Nanobody mutations against a pyridoxamine 5'-phosphate oxidase family protein

An isoleucine at the start of a helix marks this site, with arginines and glutamates around it. It belongs to the target, a pyridoxamine 5'-phosphate oxidase family protein from Aeromicrobium terrae. Every structure and binding outcome here comes from computation, not from experiment.

Target sequence: MGRMIPTTRSPGVSTMSSIPEHRCWRLLSTTTVGRLAFATDDGIVILPVNFIELDRRIYVRTEPGSTIASLSEGFDDVAFEVDYHDDLNQSGWNVLVKCTARVAGITEAERALRSTGRLGPWAPGERPLMIVLTPRQISGRKVAMRRSPRRTPSIIDADVAGPLPSDPS

Starting nanobody (VHH): QVQLQESGGGLVQAGGSLRLSCVASGRSIEDMQGVWFRQAPGKERKFVAAIEGDKTLYAESVKGRFTISRDNAKNTVHLQMNSLKPEDTAVYYCHSYDEETDDQYWGKGTQVTVSS

Backbone model:
Amino acid sequence: MGRMIPTTRSPGVSTMSSIPEHRCWRLLSTTTVGRLAFATDDGIVILPVNFIELDRRIYVRTEPGSTIASLSEGFDDVAFEVDYHDDLNQSGWNVLVKCTARVAGITEAERALRSTGRLGPWAPGERPLMIVLTPRQISGRKVAMRRSPRRTPSIIDADVAGPLPSDPS
Amino acid sequence: QVQLQESGGGLVQAGGSLRLSCVASGRSIEDMQGVWFRQAPGKERKFVAAIEGDKTLYAESVKGRFTISRDNAKNTVHLQMNSLKPEDTAVYYCHSYDEETDDQYWGKGTQVTVSS
Repeated sequence: MGRMIPTTRSPGVSTMSSIPEHRCWRLLSTTTVGRLAFATDDGIVILPVNFIELDRRIYVRTEPGSTIASLSEGFDDVAFEVDYHDDLNQSGWNVLVKCTARVAGITEAERALRSTGRLGPWAPGERPLMIVLTPRQISGRKVAMRRSPRRTPSIIDADVAGPLPSDPS
Repeated sequence: QVQLQESGGGLVQAGGSLRLSCVASGRSIEDMQGVWFRQAPGKERKFVAAIEGDKTLYAESVKGRFTISRDNAKNTVHLQMNSLKPEDTAVYYCHSYDEETDDQYWGKGTQVTVSS
């Protein structure tokens, strides 16, 4: 639990602001786990995935027969999301990437895997099947608890409160 | 404009062989990935094999039985299917894409039926 909201008084105001595109890409590079959302015959699914970002494309390893493997057919409308949440400070951020999906080319998948510093055996037929997500749009937002001196907040006084666990600048 | 046309499907007994061909027009296959997918009735379309340059990738279910290749002079990708099983029964689709634009291209498919 972050800072407890007093029952007698609310000392701060939550604020939300957008994150510039270049910082969105930096935030994506800080983690290896995201969430992938797409439509299926049974409705929209959201699945946690390990990913690699390289040159503003997102690569996801898949297993045959998995739900994610269905993206190899090509999809025009897929969402990819990474977030961070700090319960203590009631703050966080997320980055949303709206993408198309297709099977990754063999060479581009090899480049993505190499970028992680790991090289596996590349004999024919031993490579993993990968999906590449190509962004159409990227956006980010952050939420922070405003640290206000004990006064009544107003619409005009919107502000970004104290430390927000965001990019390392 | 890229167009893909499959041929070579048909009916074959288990243990037999077929050779599928995919002819591309509008662009050289030297600059493209050639991919085969298959779709059994009532199932999702599934990856079978891919070729890019001299590199290949196979689904585990077809390794050792299927061989993907290309003929640059005829702008054609082939799938040699040996030791066929009833489970290989499906419509087989040729697929490619442009890495720069992410445009995707699909053939209309060719039926392969393997009888027991």

Numbering is sequential along each chain and follows no antibody scheme. At the start, the binder's CDR2 lies against that isoleucine, target I106, while CDR3 reaches target R57 and R102 and the framework covers target S72, E73 and L129. Each candidate mutates the reference, the best binder so far, and is compared with it.

The first candidate, Y97G with D102N in CDR3, comes out ahead in the prediction. Glycine gives up the tyrosine's contacts with target R102, V103 and G105. Asparagine loses the salt bridges to target R57 and R102 but hydrogen bonds to target T100, R102 and T134. Elsewhere, binder Q33 gains a hydrogen bond to the target I106 backbone, and binder E99 a salt bridge with target R111. Removing the ring may let the loops settle differently, though neither mutation is isolated. Both enter the reference.

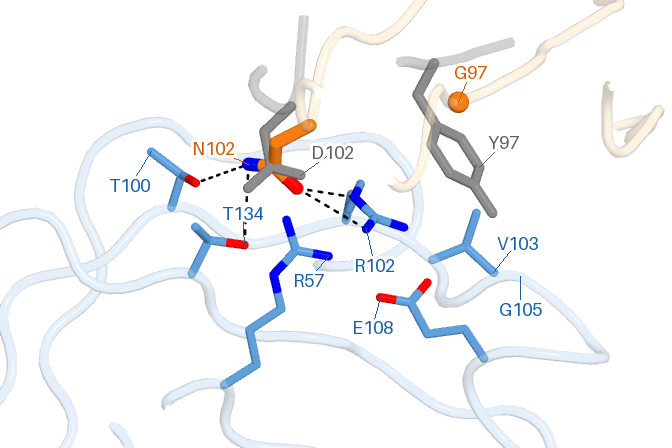
Y97G and D102N near target R57, R102, G105 and T134, with old side chains gray, new ones orange and target residues blue. In every panel, a dashed line is a polar contact in that particular model; the text goes by what most predictions agree on, which may be fewer bonds.

With T56P and L57M, computed binding goes down sharply. In the reference, the binder T56 backbone hydrogen bonds to target R127, and binder L57 rests on target R127 and L129. The candidate has no reliable placement. Proline lacks an amide hydrogen and restricts the backbone, which could disturb this stretch of CDR2.

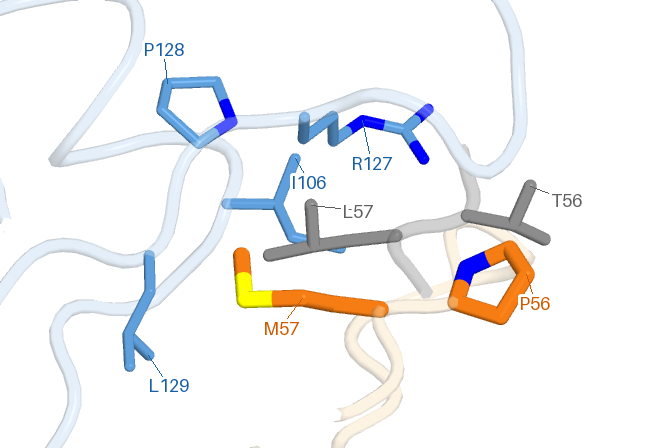
T56P and L57M beside target I106, R127 and L129.

A50I with L57E is expected to be a much weaker binder. Binder A50 only grazes target I106, and the model cannot place the mutant with confidence. Isoleucine may crowd that space, while glutamate puts a charge where leucine meets the nonpolar target L129.

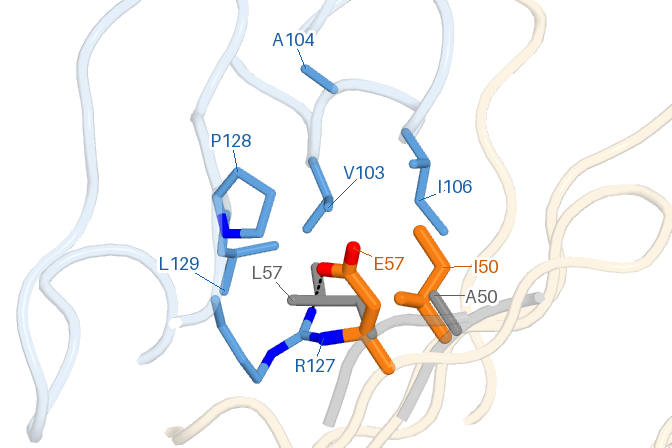
A50I and L57E near target I106, R127 and L129.

For Q33V in CDR1, predicted affinity is lower. Valine still touches target G105 but cannot make glutamine's hydrogen bond to the target I106 backbone, and binder E52 loses a hydrogen bond to target T107. New bonds to the backbones of target G65 and A101 apparently do not compensate in this background.

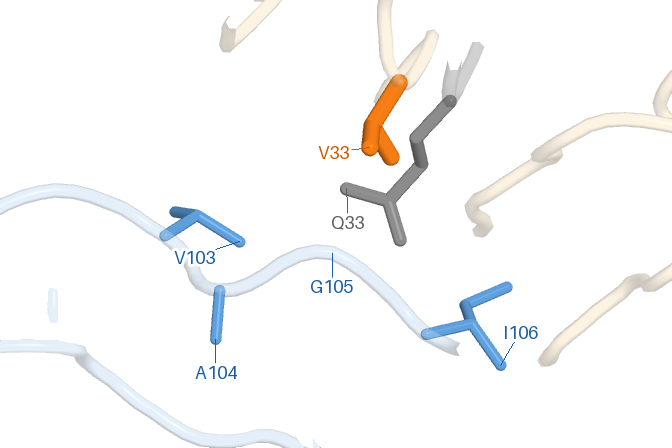
Q33V beside target A104, G105 and I106.

Q33N with N102Y comes out far behind in the prediction. No dependable structure shows why. The shorter amide at binder 33 may fall short of target I106, and tyrosine may be too bulky for the spot where asparagine bonds to target T100, R102 and T134.

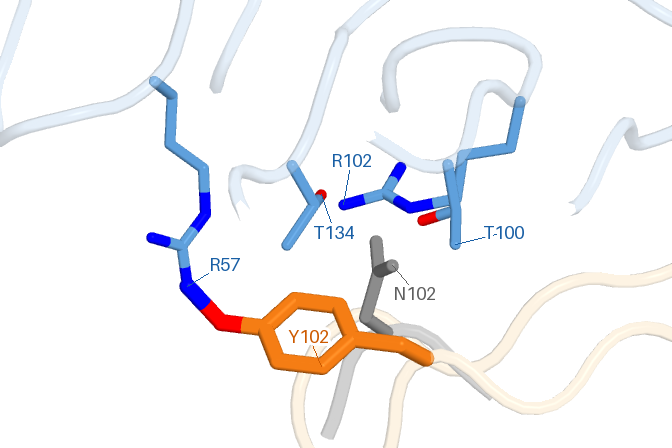
N102Y among target R57, T100, R102 and T134.

Pairing E99D with Q104W sends computed binding far down. In the reference, binder E99 bonds through its backbone to target R57 and forms a salt bridge with target R111, while binder Q104 lies against target R102. The new contacts are uncertain, so aspartate's shorter reach and tryptophan's bulk are only possible causes.

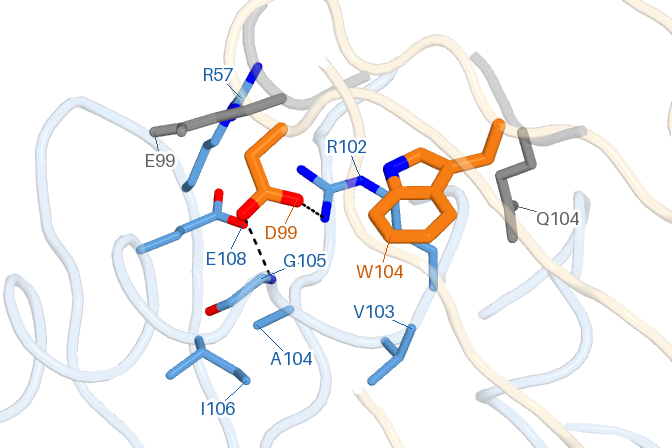
E99D and Q104W near target R57, R102 and E108.

I51A with E52M gives a much lower predicted affinity. Binder I51 hardly meets the target, but binder E52 hydrogen bonds to the backbones of target I106 and T107 and to the T107 side chain. A carboxylate suits the free amide groups at the start of a helix, and methionine cannot replace it. That loss is a plausible cause, although the pose is unresolved and alanine could also loosen CDR2.

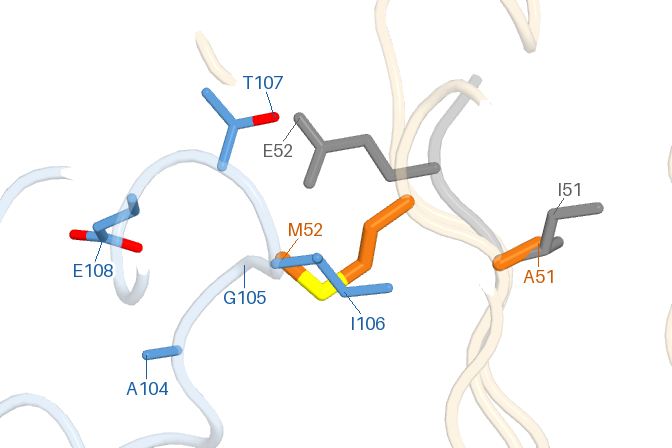
I51A and E52M laid onto the reference pose, near target I106 and T107.

T56E with Q104L leaves computed binding about the same. Glutamate keeps the backbone hydrogen bond to target R127, and leucine leans on target R102 as glutamine does. Neither contact seems to need the original side chain. The reference is unchanged.

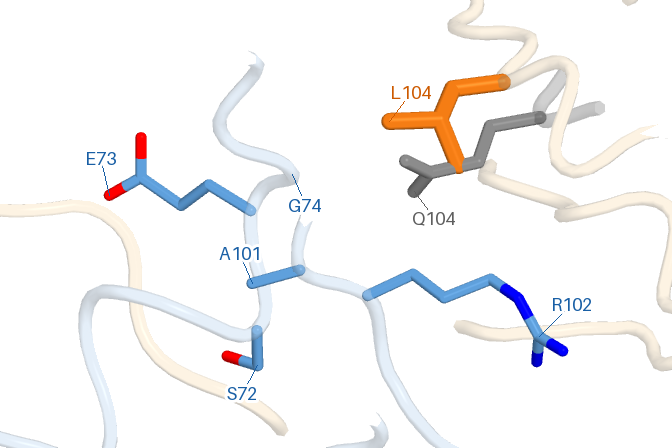
Q104L near target E73, A101 and R102.

The candidate with Q33S and L57Y is expected to bind far more weakly. It finds no convincing orientation. Serine is probably too short for glutamine's bond to target I106, and tyrosine may not fit where leucine meets target R127 and L129.

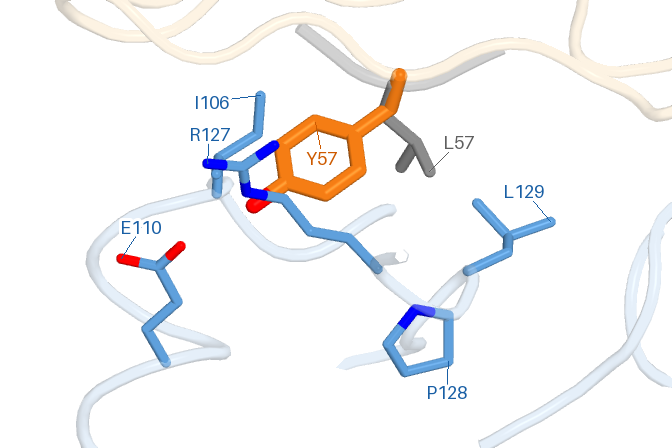
L57Y laid onto the reference pose, beside target I106, R127 and L129.

K55L with L57I falls far behind in the prediction. Binder K55 lies along target I106 and R127 and ends in a salt bridge with target E110. Leucine cannot supply that charge, a likely cost, but with two mutations and no trustworthy pose the cause stays open.

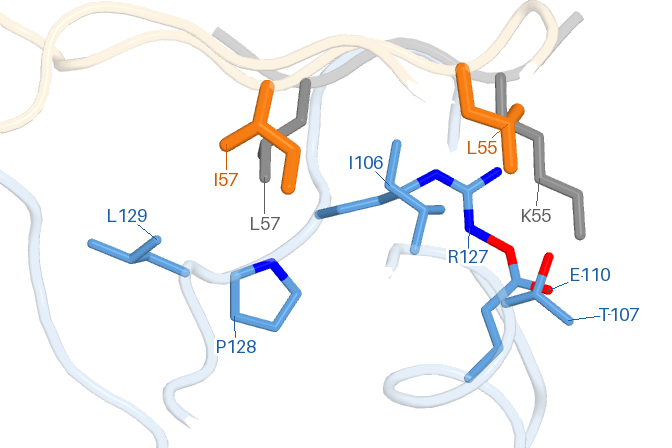
K55L and L57I near target I106, E110 and R127.

With K55Y alone, predicted affinity is much lower. Tyrosine picks up contacts with target W122, P124 and G125, but the salt bridge to target E110 is gone. The pose shifts, and binder Q33 loses its hold on target G105 and I106. The lysine therefore appears to help position the binder in a way that added aromatic surface does not.

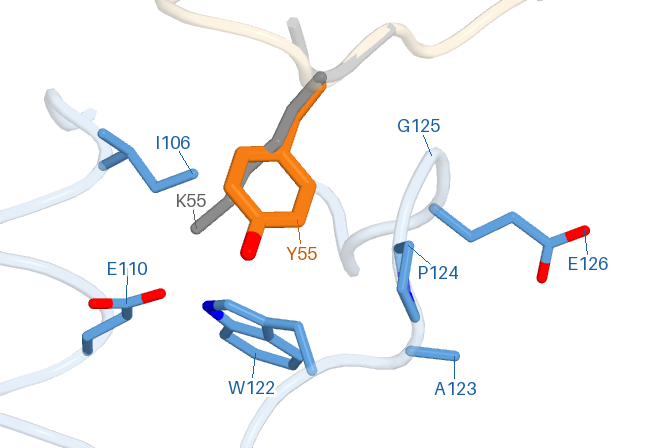
K55Y near target E110, W122 and P124, with the old binder laid onto the new pose.

T56L with L57I comes out roughly level in the prediction. Binder 56 loses its backbone bond to target R127, and isoleucine contacts target I106 and R127 instead of R127 and L129. Framework contacts with target E73 disappear, perhaps offset by new hydrogen bonds to the target A101 and A104 backbones. Tolerance of L57I here points to K55L as the likelier problem in the earlier pair. Neither mutation is kept.

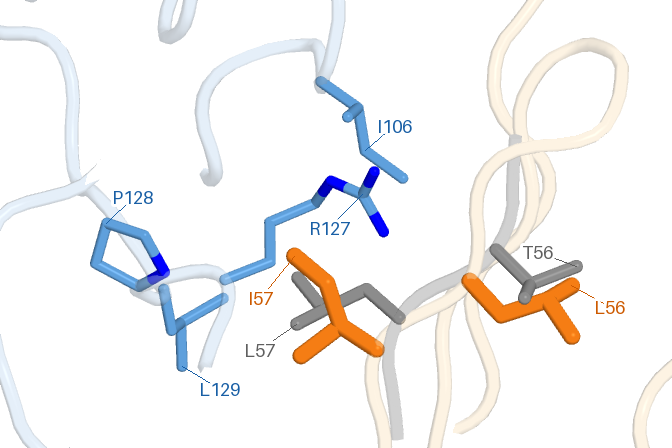
T56L and L57I beside target I106, R127 and L129.

With G97L and E100R, computed binding goes up. Leucine reaches target R102 where glycine makes no lasting contact. Arginine bonds through its backbone to target R57, which the glutamate only brushes, so this gain is not a charge pair. Binder F47 gains contact with target V103, and binder E99 trades its salt bridge to target R111 for a bond to the target E108 backbone. CDR3 may be better seated, through either mutation or both. The pair joins the reference.

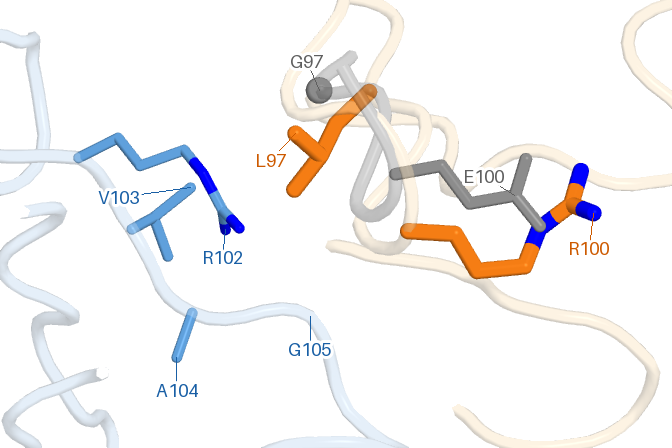
G97L and E100R with target R102, V103, A104 and G105.

Q33V, made on this new reference, is expected to be a stronger binder. As before, valine keeps contact with target G105 and gives up the bond to target I106. This time binder E52 retains its hydrogen bond to target T107 and gains packing against it. The reversal suggests that the altered CDR3 lets valine fit without disturbing CDR2. The mutation is carried forward.

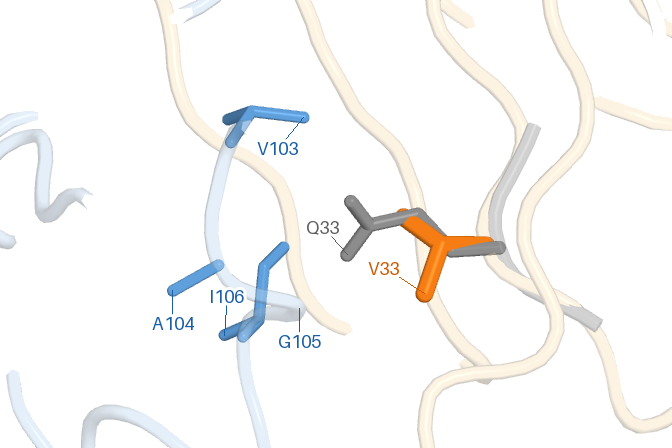
Q33V next to target V103, G105 and I106.

E52P with N102V makes predicted affinity much lower. Both remove hydrogen-bonding side chains: binder E52 engages target I106 and T107, and binder N102 engages target R57, R102 and T134. The modelled arrangement is too uncertain to read, but losing either set of bonds could explain the drop.

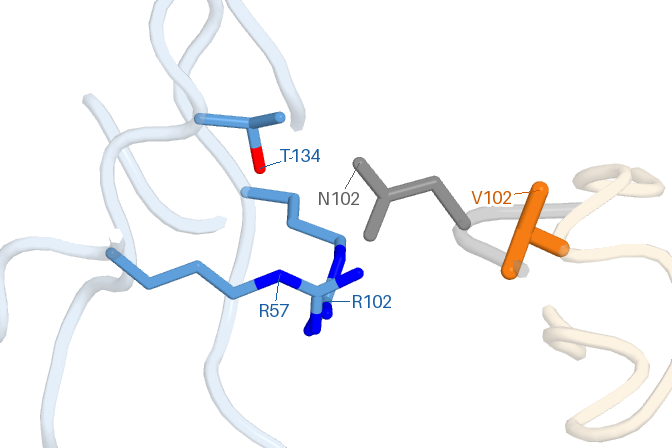
N102V laid onto the reference pose, among target R57, R102 and T134.

The best design overall carries Q33V, Y97L, E100R and D102N. It comes out far ahead of the start in the prediction, with a confidently modelled interface.

Final sequence: QVQLQESGGGLVQAGGSLRLSCVASGRSIEDMVGVWFRQAPGKERKFVAAIEGDKTLYAESVKGRFTISRDNAKNTVHLQMNSLKPEDTAVYYCHSLDERTNDQYWGKGTQVTVSS

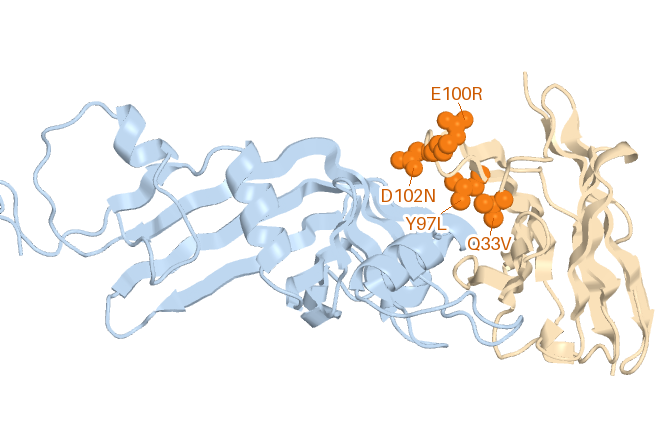
The final complex, with the target pale blue, the binder pale orange and side chains that differ from the start as orange spheres.

The predictions favor a CDR2 with glutamate at 52 for the helix start at target I106 and T107, lysine at 55 for target E110, and a branched aliphatic residue at 57 against target R127. In CDR3 they favor leucine at 97 against target R102, alongside arginine at 100 and the retained glutamate at 99, and an asparagine at 102 that bonds to target R57, R102 and T134. Valine at binder 33 helps only with the later CDR3. Framework F37 and F47 add aromatic packing around target V103, while binder 56 and 104 accept some variation.

The clearest thing to avoid is trading the lysine at binder 55 for an uncharged residue. On the less direct evidence of paired mutations, the predictions also disfavor nonpolar residues at binder 52, tyrosine or valine at 102, proline at 56, tryptophan at 104, and methionine, glutamate or tyrosine at 57.